Mutating an antibody Fv against a C15orf40 protein

The antibody covered a largely helical surface of its target, bordered by loops and carrying a mixture of acidic, basic and nonpolar side chains. The target was the chromosome LG6 open reading frame protein, a bilaterian counterpart of human C15orf40, possibly represented here by a single domain. All structures and binding outcomes were computed, and none was measured.

Target sequence: MPRKQKEVKTPDSGPVTRDKTGSVSITVHAKPGSKHSSITDVSSQAVGVSIAAPPTDGEANTELVRYLAEVLELKKSQISLDKGSRSRDKVIKVDSSLDPEEVLKRLRQAAS

Starting Fv: VH: EVQLVESGGGLIQPGGSLRLSCAASGLILKFNKMSWVRQAPGKGLEWVSVISITGNTYYADSVKGRFTISRDNSKNTLYLQMNSLRAEDTAVYYCARSYMGKVSWGQGTLVTVSS VL: DIQMTQSPSSLSASVGDRVTITCQASQDVDGELNWYQQKPGKAPKLLIYDASKLHTGVPSRFSGSGSGTDFTFTISSLQPEDIATYYCQQSDSLSWTFGQGTRLEIK

Structure prediction before any mutation:
Amino acid sequence: MPRKQKEVKTPDSGPVTRDKTGSVSITVHAKPGSKHSSITDVSSQAVGVSIAAPPTDGEANTELVRYLAEVLELKKSQISLDKGSRSRDKVIKVDSSLDPEEVLKRLRQAAS
Amino acid sequence: EVQLVESGGGLIQPGGSLRLSCAASGLILKFNKMSWVRQAPGKGLEWVSVISITGNTYYADSVKGRFTISRDNSKNTLYLQMNSLRAEDTAVYYCARSYMGKVSWGQGTLVTVSS
Amino acid sequence: DIQMTQSPSSLSASVGDRVTITCQASQDVDGELNWYQQKPGKAPKLLIYDASKLHTGVPSRFSGSGSGTDFTFTISSLQPEDIATYYCQQSDSLSWTFGQGTRLEIK
Repeated sequence: MPRKQKEVKTPDSGPVTRDKTGSVSITVHAKPGSKHSSITDVSSQAVGVSIAAPPTDGEANTELVRYLAEVLELKKSQISLDKGSRSRDKVIKVDSSLDPEEVLKRLRQAAS
Repeated sequence: EVQLVESGGGLIQPGGSLRLSCAASGLILKFNKMSWVRQAPGKGLEWVSVISITGNTYYADSVKGRFTISRDNSKNTLYLQMNSLRAEDTAVYYCARSYMGKVSWGQGTLVTVSS
Repeated sequence: DIQMTQSPSSLSASVGDRVTITCQASQDVDGELNWYQQKPGKAPKLLIYDASKLHTGVPSRFSGSGSGTDFTFTISSLQPEDIATYYCQQSDSLSWTFGQGTRLEIK
């Protein structure tokens, strides 16, 4: 059984990775029904996002995409929900020239 | 209801400096991209600057190096520091916020740069 | 920068006329196109957002259409209170650009 160890930062093992198509993916843990959309934390496993929309899947997913586009300074058409449309655990695909490190940096800046 | 109120305009000589303020209510600045737009008398609208929610700043070429956009999230106030002012900077200055395609505008503050 | 070419630059029409103003973007703006009315001494007033959506409280005689690079703003029946300058604006990029404006007068 593997022992619990402090995880060393690597570009390919965090909540923001590159998929096989070359697109950047963000692992998101979503909390709908908030007053304001915000990045609540950035862990080694997921980016926590409060969503200023009702918990109905369509509205929360739309606001999540809109909010992440604002944070990343990209068009909404460059941000899509890849997995987890009916789940709080989501994967977001980013269609841009940004690398995972730059995406992670912008997410952390929004968290502060 | 979003309200944006600009202040700090006035008459200044060329080469002078002026700081504009935009007090916001009905929104929280740290969650919003905020912009400055100006309009010279009798002229059209010209984008000046924007600050993103991550704090990155961008400027029109006509003001780059002379103007600085900033915000104080604790006061919910946006600023435009204008240095090395020129006659062509004479305009009404608006702060603005885009949300879901809609743009909210303040009423503007007049800056006049003349000898 | 995305250039916005607005036409015509000025227009004179009679009450009741249909008025059309066009706006052409130098590149596709994904429908991120607003129309404003501005009266002297006032801030721009949003009429149409996202190319075709009527902003709350705006009379239904105002409408917008278009996509990509070509956009049209229409007043179906001109009223005396519609004397103003009209602007298109793209919001697709962080650096907004505006058309040069159309000054509308009543005969």

Residues were numbered sequentially along each chain, without an antibody numbering scheme. In the starting model, heavy-chain CDR-H2 lay against target Y67, E70, V71, E73, Q109 and A110. CDR-H1 reached target H36, S38 and E70, CDR-H3 met R66, and the light chain approached K75. Each round was compared with the parent sequence, meaning the best design up to that point.

Round 1 introduced light-chain D28N/D92I, and the modelled interface deteriorated sharply. D92 in CDR-L3 had formed a salt bridge with target K75, which D28 in CDR-L1 only grazed. Removing both negative charges near this lysine may have been costly, but the variant had no reliable pose to inspect.

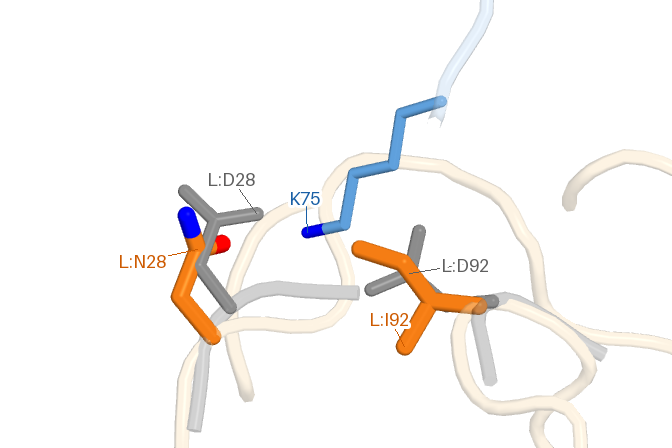
Light-chain D28N/D92I near target K75, laid onto the parent pose, with old side chains gray, new ones orange and target residues blue. Only one of the repeated predictions is pictured each time, with dashes for its possible hydrogen bonds; some don't hold up in repeat predictions, and the text doesn't count them.

In round 2, heavy-chain I53V/Y99L was predicted to be highly damaging. I53 in CDR-H2 had rested against target Y67, E70 and V71, and Y99 in CDR-H3 against R66. Both replacements were smaller and may have left gaps, although the complex could not be modelled with confidence.

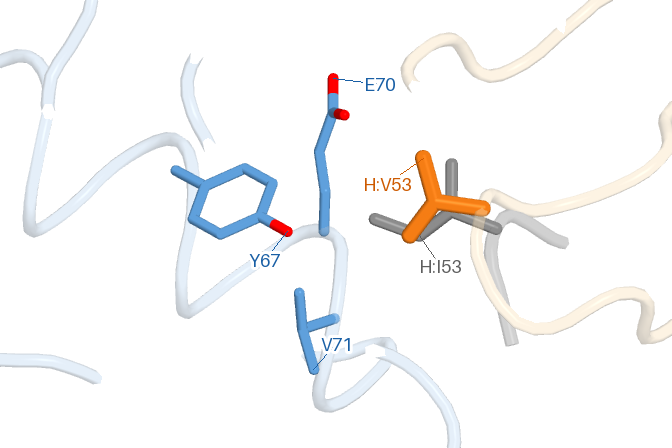
Heavy-chain I53V beside target Y67, E70 and V71.

Round 3 paired heavy-chain F31N with light-chain D30L and underperformed in silico. The F31 ring in CDR-H1 had lain against target H36 and S38, whereas asparagine only brushed that area. Light-chain L30 gained contact with target S77 but gave up a negative charge near K75. Either loss could have outweighed the new packing.

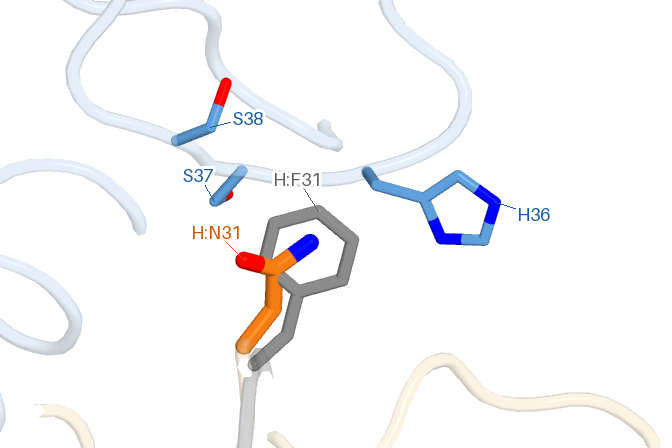
Heavy-chain F31N beside target H36, S37 and S38.

With heavy-chain F31R/K33I in round 4, predicted affinity decreased steeply and no dependable pose emerged. Besides replacing the ring at position 31, the pair removed the CDR-H1 salt bridge between K33 and target E70. Isoleucine offered that carboxylate neither a charge nor a side-chain hydrogen bond.

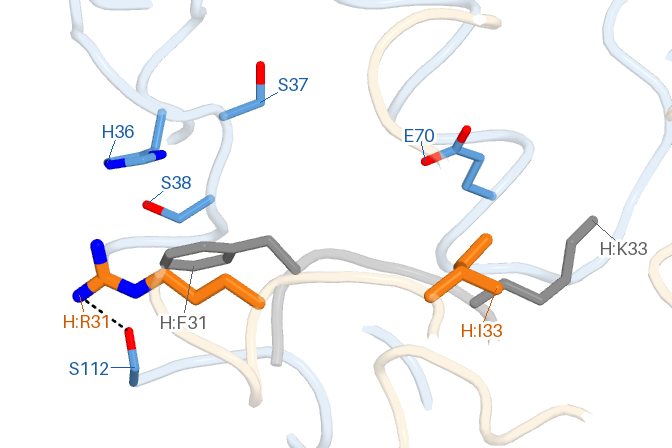
Heavy-chain F31R/K33I with target H36, S37, S38, E70 and S112.

Heavy-chain S52H/Y99E, in round 5, was predicted to be strongly deleterious. The small S52 in CDR-H2 had hydrogen-bonded to target E73, where histidine may have been too bulky. Glutamate at position 99 also replaced the ring that had lain against target R66. Without a credible pose, these explanations remained tentative.

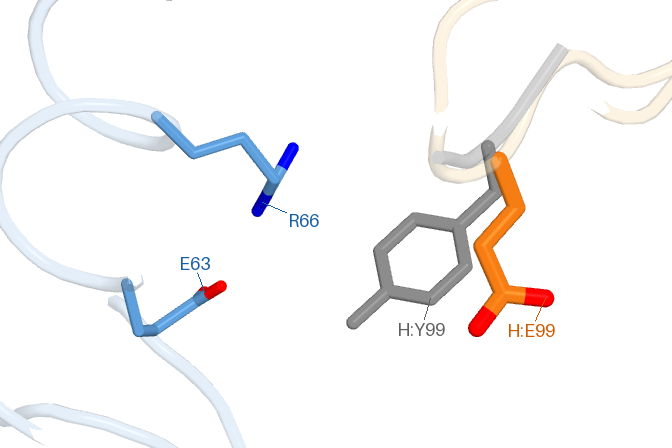
Heavy-chain Y99E, laid onto the parent pose, near target E63 and R66.

Round 6 combined heavy-chain T54G with light-chain E32W, and the variant underperformed badly in silico, with no settled pose. T54 had hydrogen-bonded to target E73 and touched Q109 and A110, and glycine left no side chain to fill that space. In CDR-L1, tryptophan replaced an acid at the fringe of target K76.

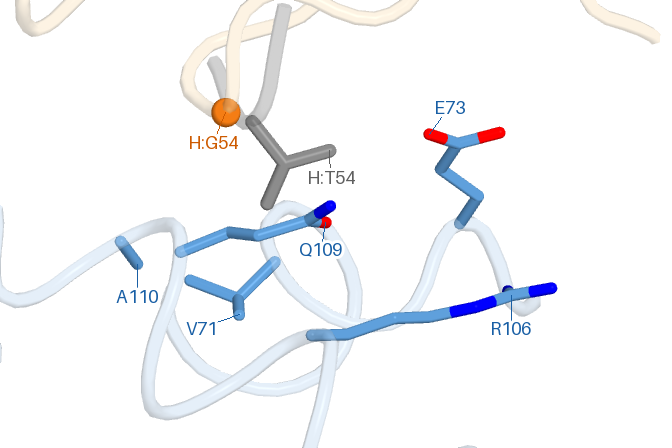
Heavy-chain T54G, laid onto the parent pose, with target V71, E73, R106, Q109 and A110.

In round 7, heavy-chain M100Q with light-chain S93W improved the modelled interface. M100 in CDR-H3 had leaned on target R66, while glutamine, similar in length but polar, hydrogen-bonded to E63. In CDR-L3, S93 had made no lasting contact, whereas tryptophan lay against target K75, whose long side chain suits an aromatic partner. Either gain could have been responsible, and both mutations entered the parent sequence.

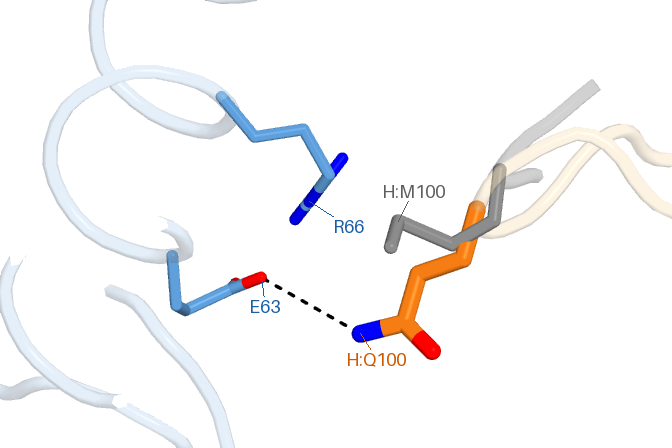
Heavy-chain M100Q beside target E63 and R66.

Round 8 tested heavy-chain S52V with light-chain D92S, and predicted affinity decreased. Valine touched target E73 but could not reproduce the serine hydrogen bond, while neighbouring I53 and T54 lost contact with target E70 and A110, respectively. Light-chain position 92 was now marginal with either residue, and light-chain D30 gained a salt bridge to target K75. The disturbance in CDR-H2 therefore seemed the likelier cause.

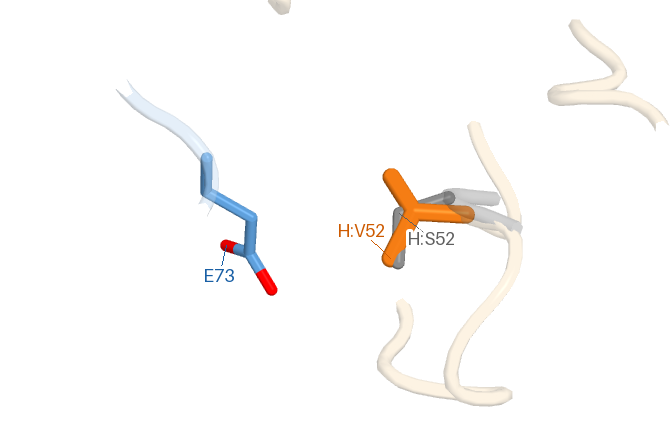
Heavy-chain S52V beside target E73.

Heavy-chain F31R/T54I, in round 9, was predicted to be advantageous and was carried forward. Isoleucine gave up the threonine hydrogen bond but packed against target E73, R106, Q109 and A110, suggesting that filling this space mattered more than polarity. R31 kept contact with target S38 but not H36. Elsewhere in the heavy chain, I53 reached target A110, and K30 and Y99 hydrogen-bonded to the backbones of target S112 and K35, respectively. The presence of F31R here also cast suspicion on K33I in round 4, although the parent sequence had changed since then.

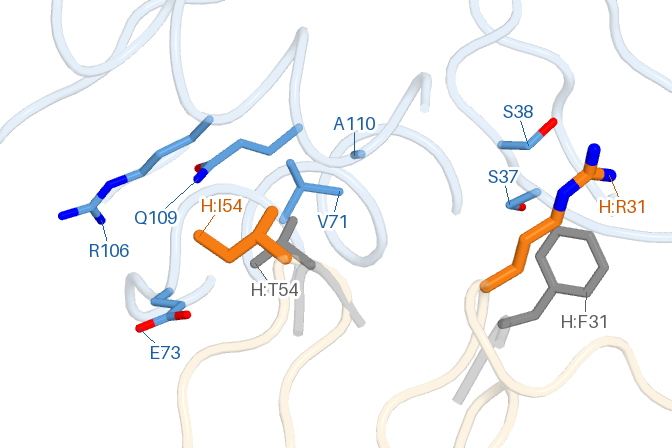
Heavy-chain F31R/T54I with target S37, S38, V71, E73, R106, Q109 and A110.

In round 10, heavy-chain S52H/Y99N caused the modelled interface to deteriorate. Histidine touched target E73 without hydrogen-bonding to it, and the shorter asparagine lost the bond to the K35 backbone. Light-chain L94 gained contact with target E73, but the salt bridge from heavy-chain K33 disappeared, as did some packing by heavy-chain I53 and Y58. The damage thus appeared to spread beyond the mutated sites.

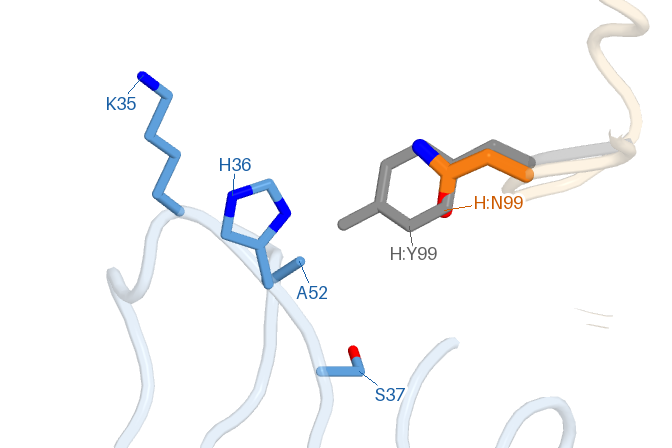
Heavy-chain Y99N near target K35, H36, S37 and A52.

Round 11 joined heavy-chain I54F to light-chain L94I and was predicted to be severely damaging. L94 in CDR-L3 had no persistent contact, whereas I54 sat among target E73, R106, Q109 and A110. A rigid ring may have overfilled that site, though no trustworthy pose was available to show it.

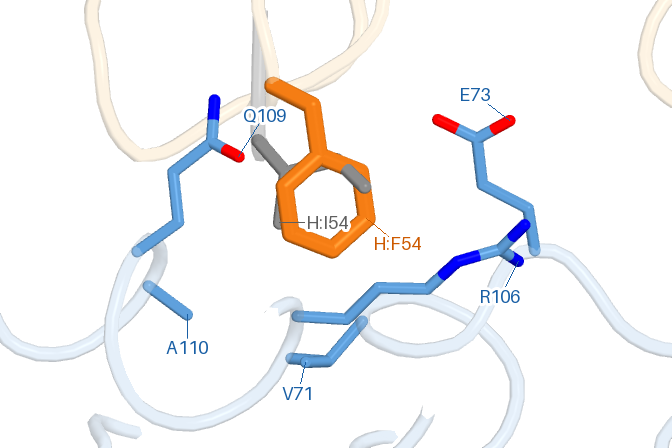
Heavy-chain I54F with target V71, E73, R106, Q109 and A110.

For heavy-chain I53R/Y58N in round 12, predicted affinity fell greatly and the binding mode was unresolved. Arginine put a charge where isoleucine had met the nonpolar target residues Y67, V71 and A110. Asparagine was probably too short to replace Y58 of CDR-H2, which had both packed against and hydrogen-bonded to target E73.

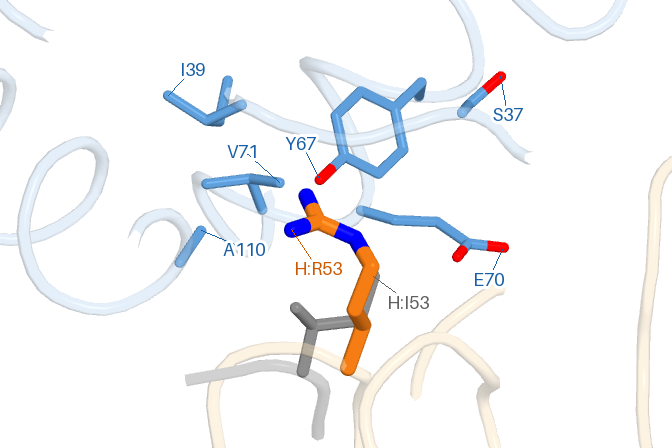
Heavy-chain I53R, laid onto the parent pose, with target S37, I39, Y67, E70, V71 and A110.

Round 13 brought together heavy-chain K33S and light-chain V29D, which outperformed the parent sequence in silico and were retained. Serine exchanged the salt bridge with target E70 for hydrogen bonds from its side chain and backbone. Light-chain V29 had made no regular contact and D29 merely skimmed target K75, but light-chain D30 now hydrogen-bonded to target S77, and W93 reached E70. A small polar residue at heavy-chain 33 may have allowed a closer fit, although the added light-chain charge could also have helped.

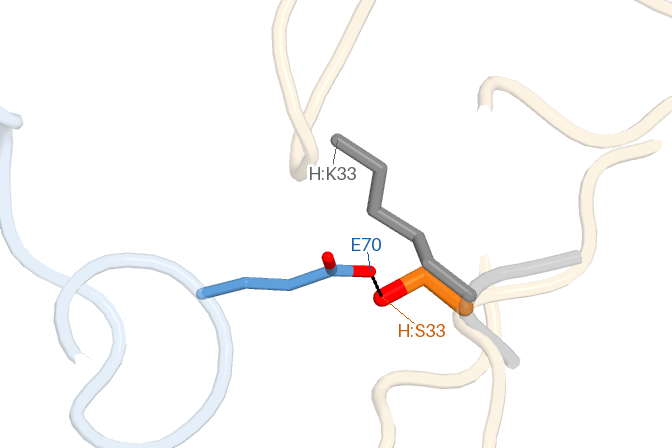
Heavy-chain K33S beside target E70.

Heavy-chain I53K/Y58F was predicted to be highly deleterious in round 14. Lysine again placed a charge in the mostly nonpolar site around target Y67, V71 and A110. Phenylalanine preserved the ring at position 58 but lacked the hydroxyl that had bonded to target E73. No convincing pose was obtained, and the two effects could not be separated.

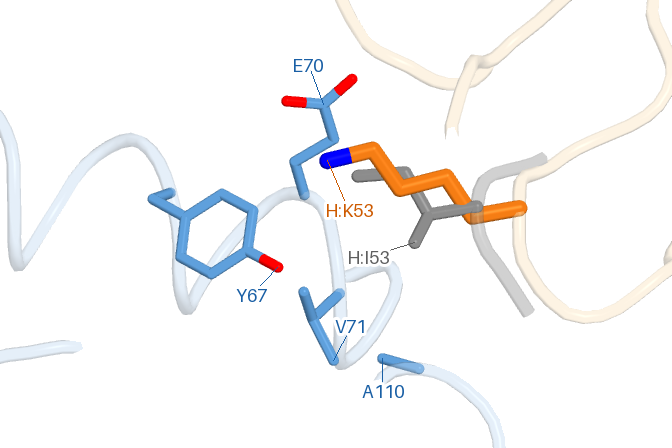
Heavy-chain I53K with target Y67, E70, V71 and A110.

In round 15, heavy-chain S33R/Q100R lowered predicted affinity. The arginines formed salt bridges with target E70 and E63, respectively, and R100 kept the hydrogen bond that Q100 had by then made to the target A52 backbone. However, the serine hydrogen bonds and the Q100 packing against target R66 were lost, as was a bond from light-chain W93 to the target L74 backbone. Complementary charge apparently did not compensate for the added bulk.

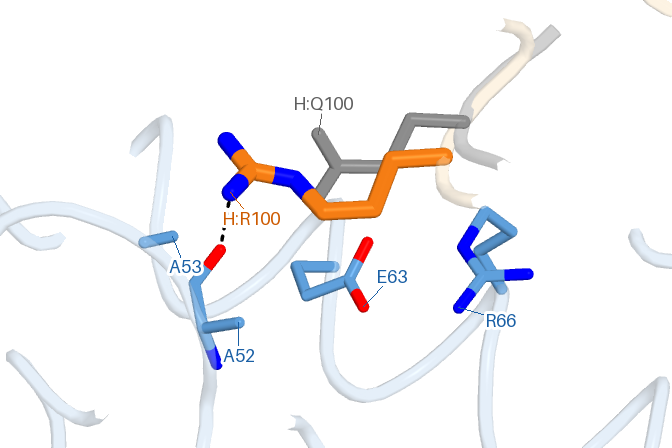
Heavy-chain Q100R with target A52, A53, E63 and R66.

Round 16 introduced heavy-chain G26L/K30G, which was predicted to be neutral, and the parent sequence was kept. Position 26 in CDR-H1 stayed clear of the target with either residue. Glycine at position 30 removed the hydrogen bond to the backbone of target S112, suggesting that this bond at the chain terminus contributed little.

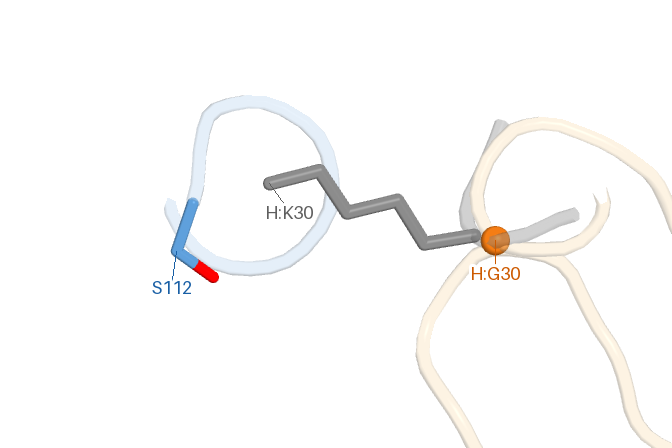
Heavy-chain K30G near target S112.

The best design overall came from round 13 and carried heavy-chain F31R/K33S/T54I/M100Q and light-chain V29D/S93W. Its interface was modelled with confidence and was predicted to be far better than the starting one.

Best Fv: VH: EVQLVESGGGLIQPGGSLRLSCAASGLILKRNSMSWVRQAPGKGLEWVSVISIIGNTYYADSVKGRFTISRDNSKNTLYLQMNSLRAEDTAVYYCARSYQGKVSWGQGTLVTVSS VL: DIQMTQSPSSLSASVGDRVTITCQASQDDDGELNWYQQKPGKAPKLLIYDASKLHTGVPSRFSGSGSGTDFTFTISSLQPEDIATYYCQQSDWLSWTFGQGTRLEIK

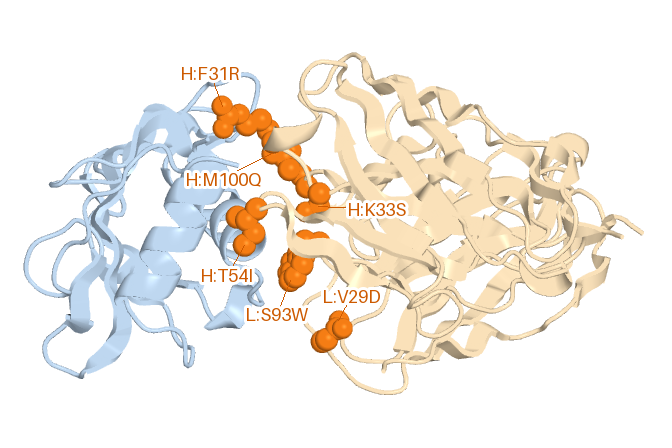
The whole final complex, with the target pale blue, the binder pale orange and side chains that differ from the start as orange spheres.

Because mutations always came in pairs, preferences at single positions remained inferences. The predictions favored a CDR-H2 in which heavy-chain S52, N56 and Y58 hydrogen-bonded to target E73, while isoleucines at 53 and 54 covered Y67, V71, R106, Q109 and A110. They also favored compact or uncharged polar partners for the other target glutamates, with heavy-chain S33 at E70 and Q100 at E63. In the light chain, the favored design placed W93 against target E70, E73 and the L74 backbone, and the acidic D30 and E32 along K75 to S77, with E32 forming a salt bridge to K76.

The predictions disfavored variants that shortened or charged heavy-chain I53, put glycine or phenylalanine at 54, or replaced S52, Y58 or Y99. A nonpolar residue at heavy-chain 33 and arginines at 33 and 100 also appeared best avoided. On this surface, the models favored close packing and well-placed hydrogen bonds over additional salt bridges to the target glutamates.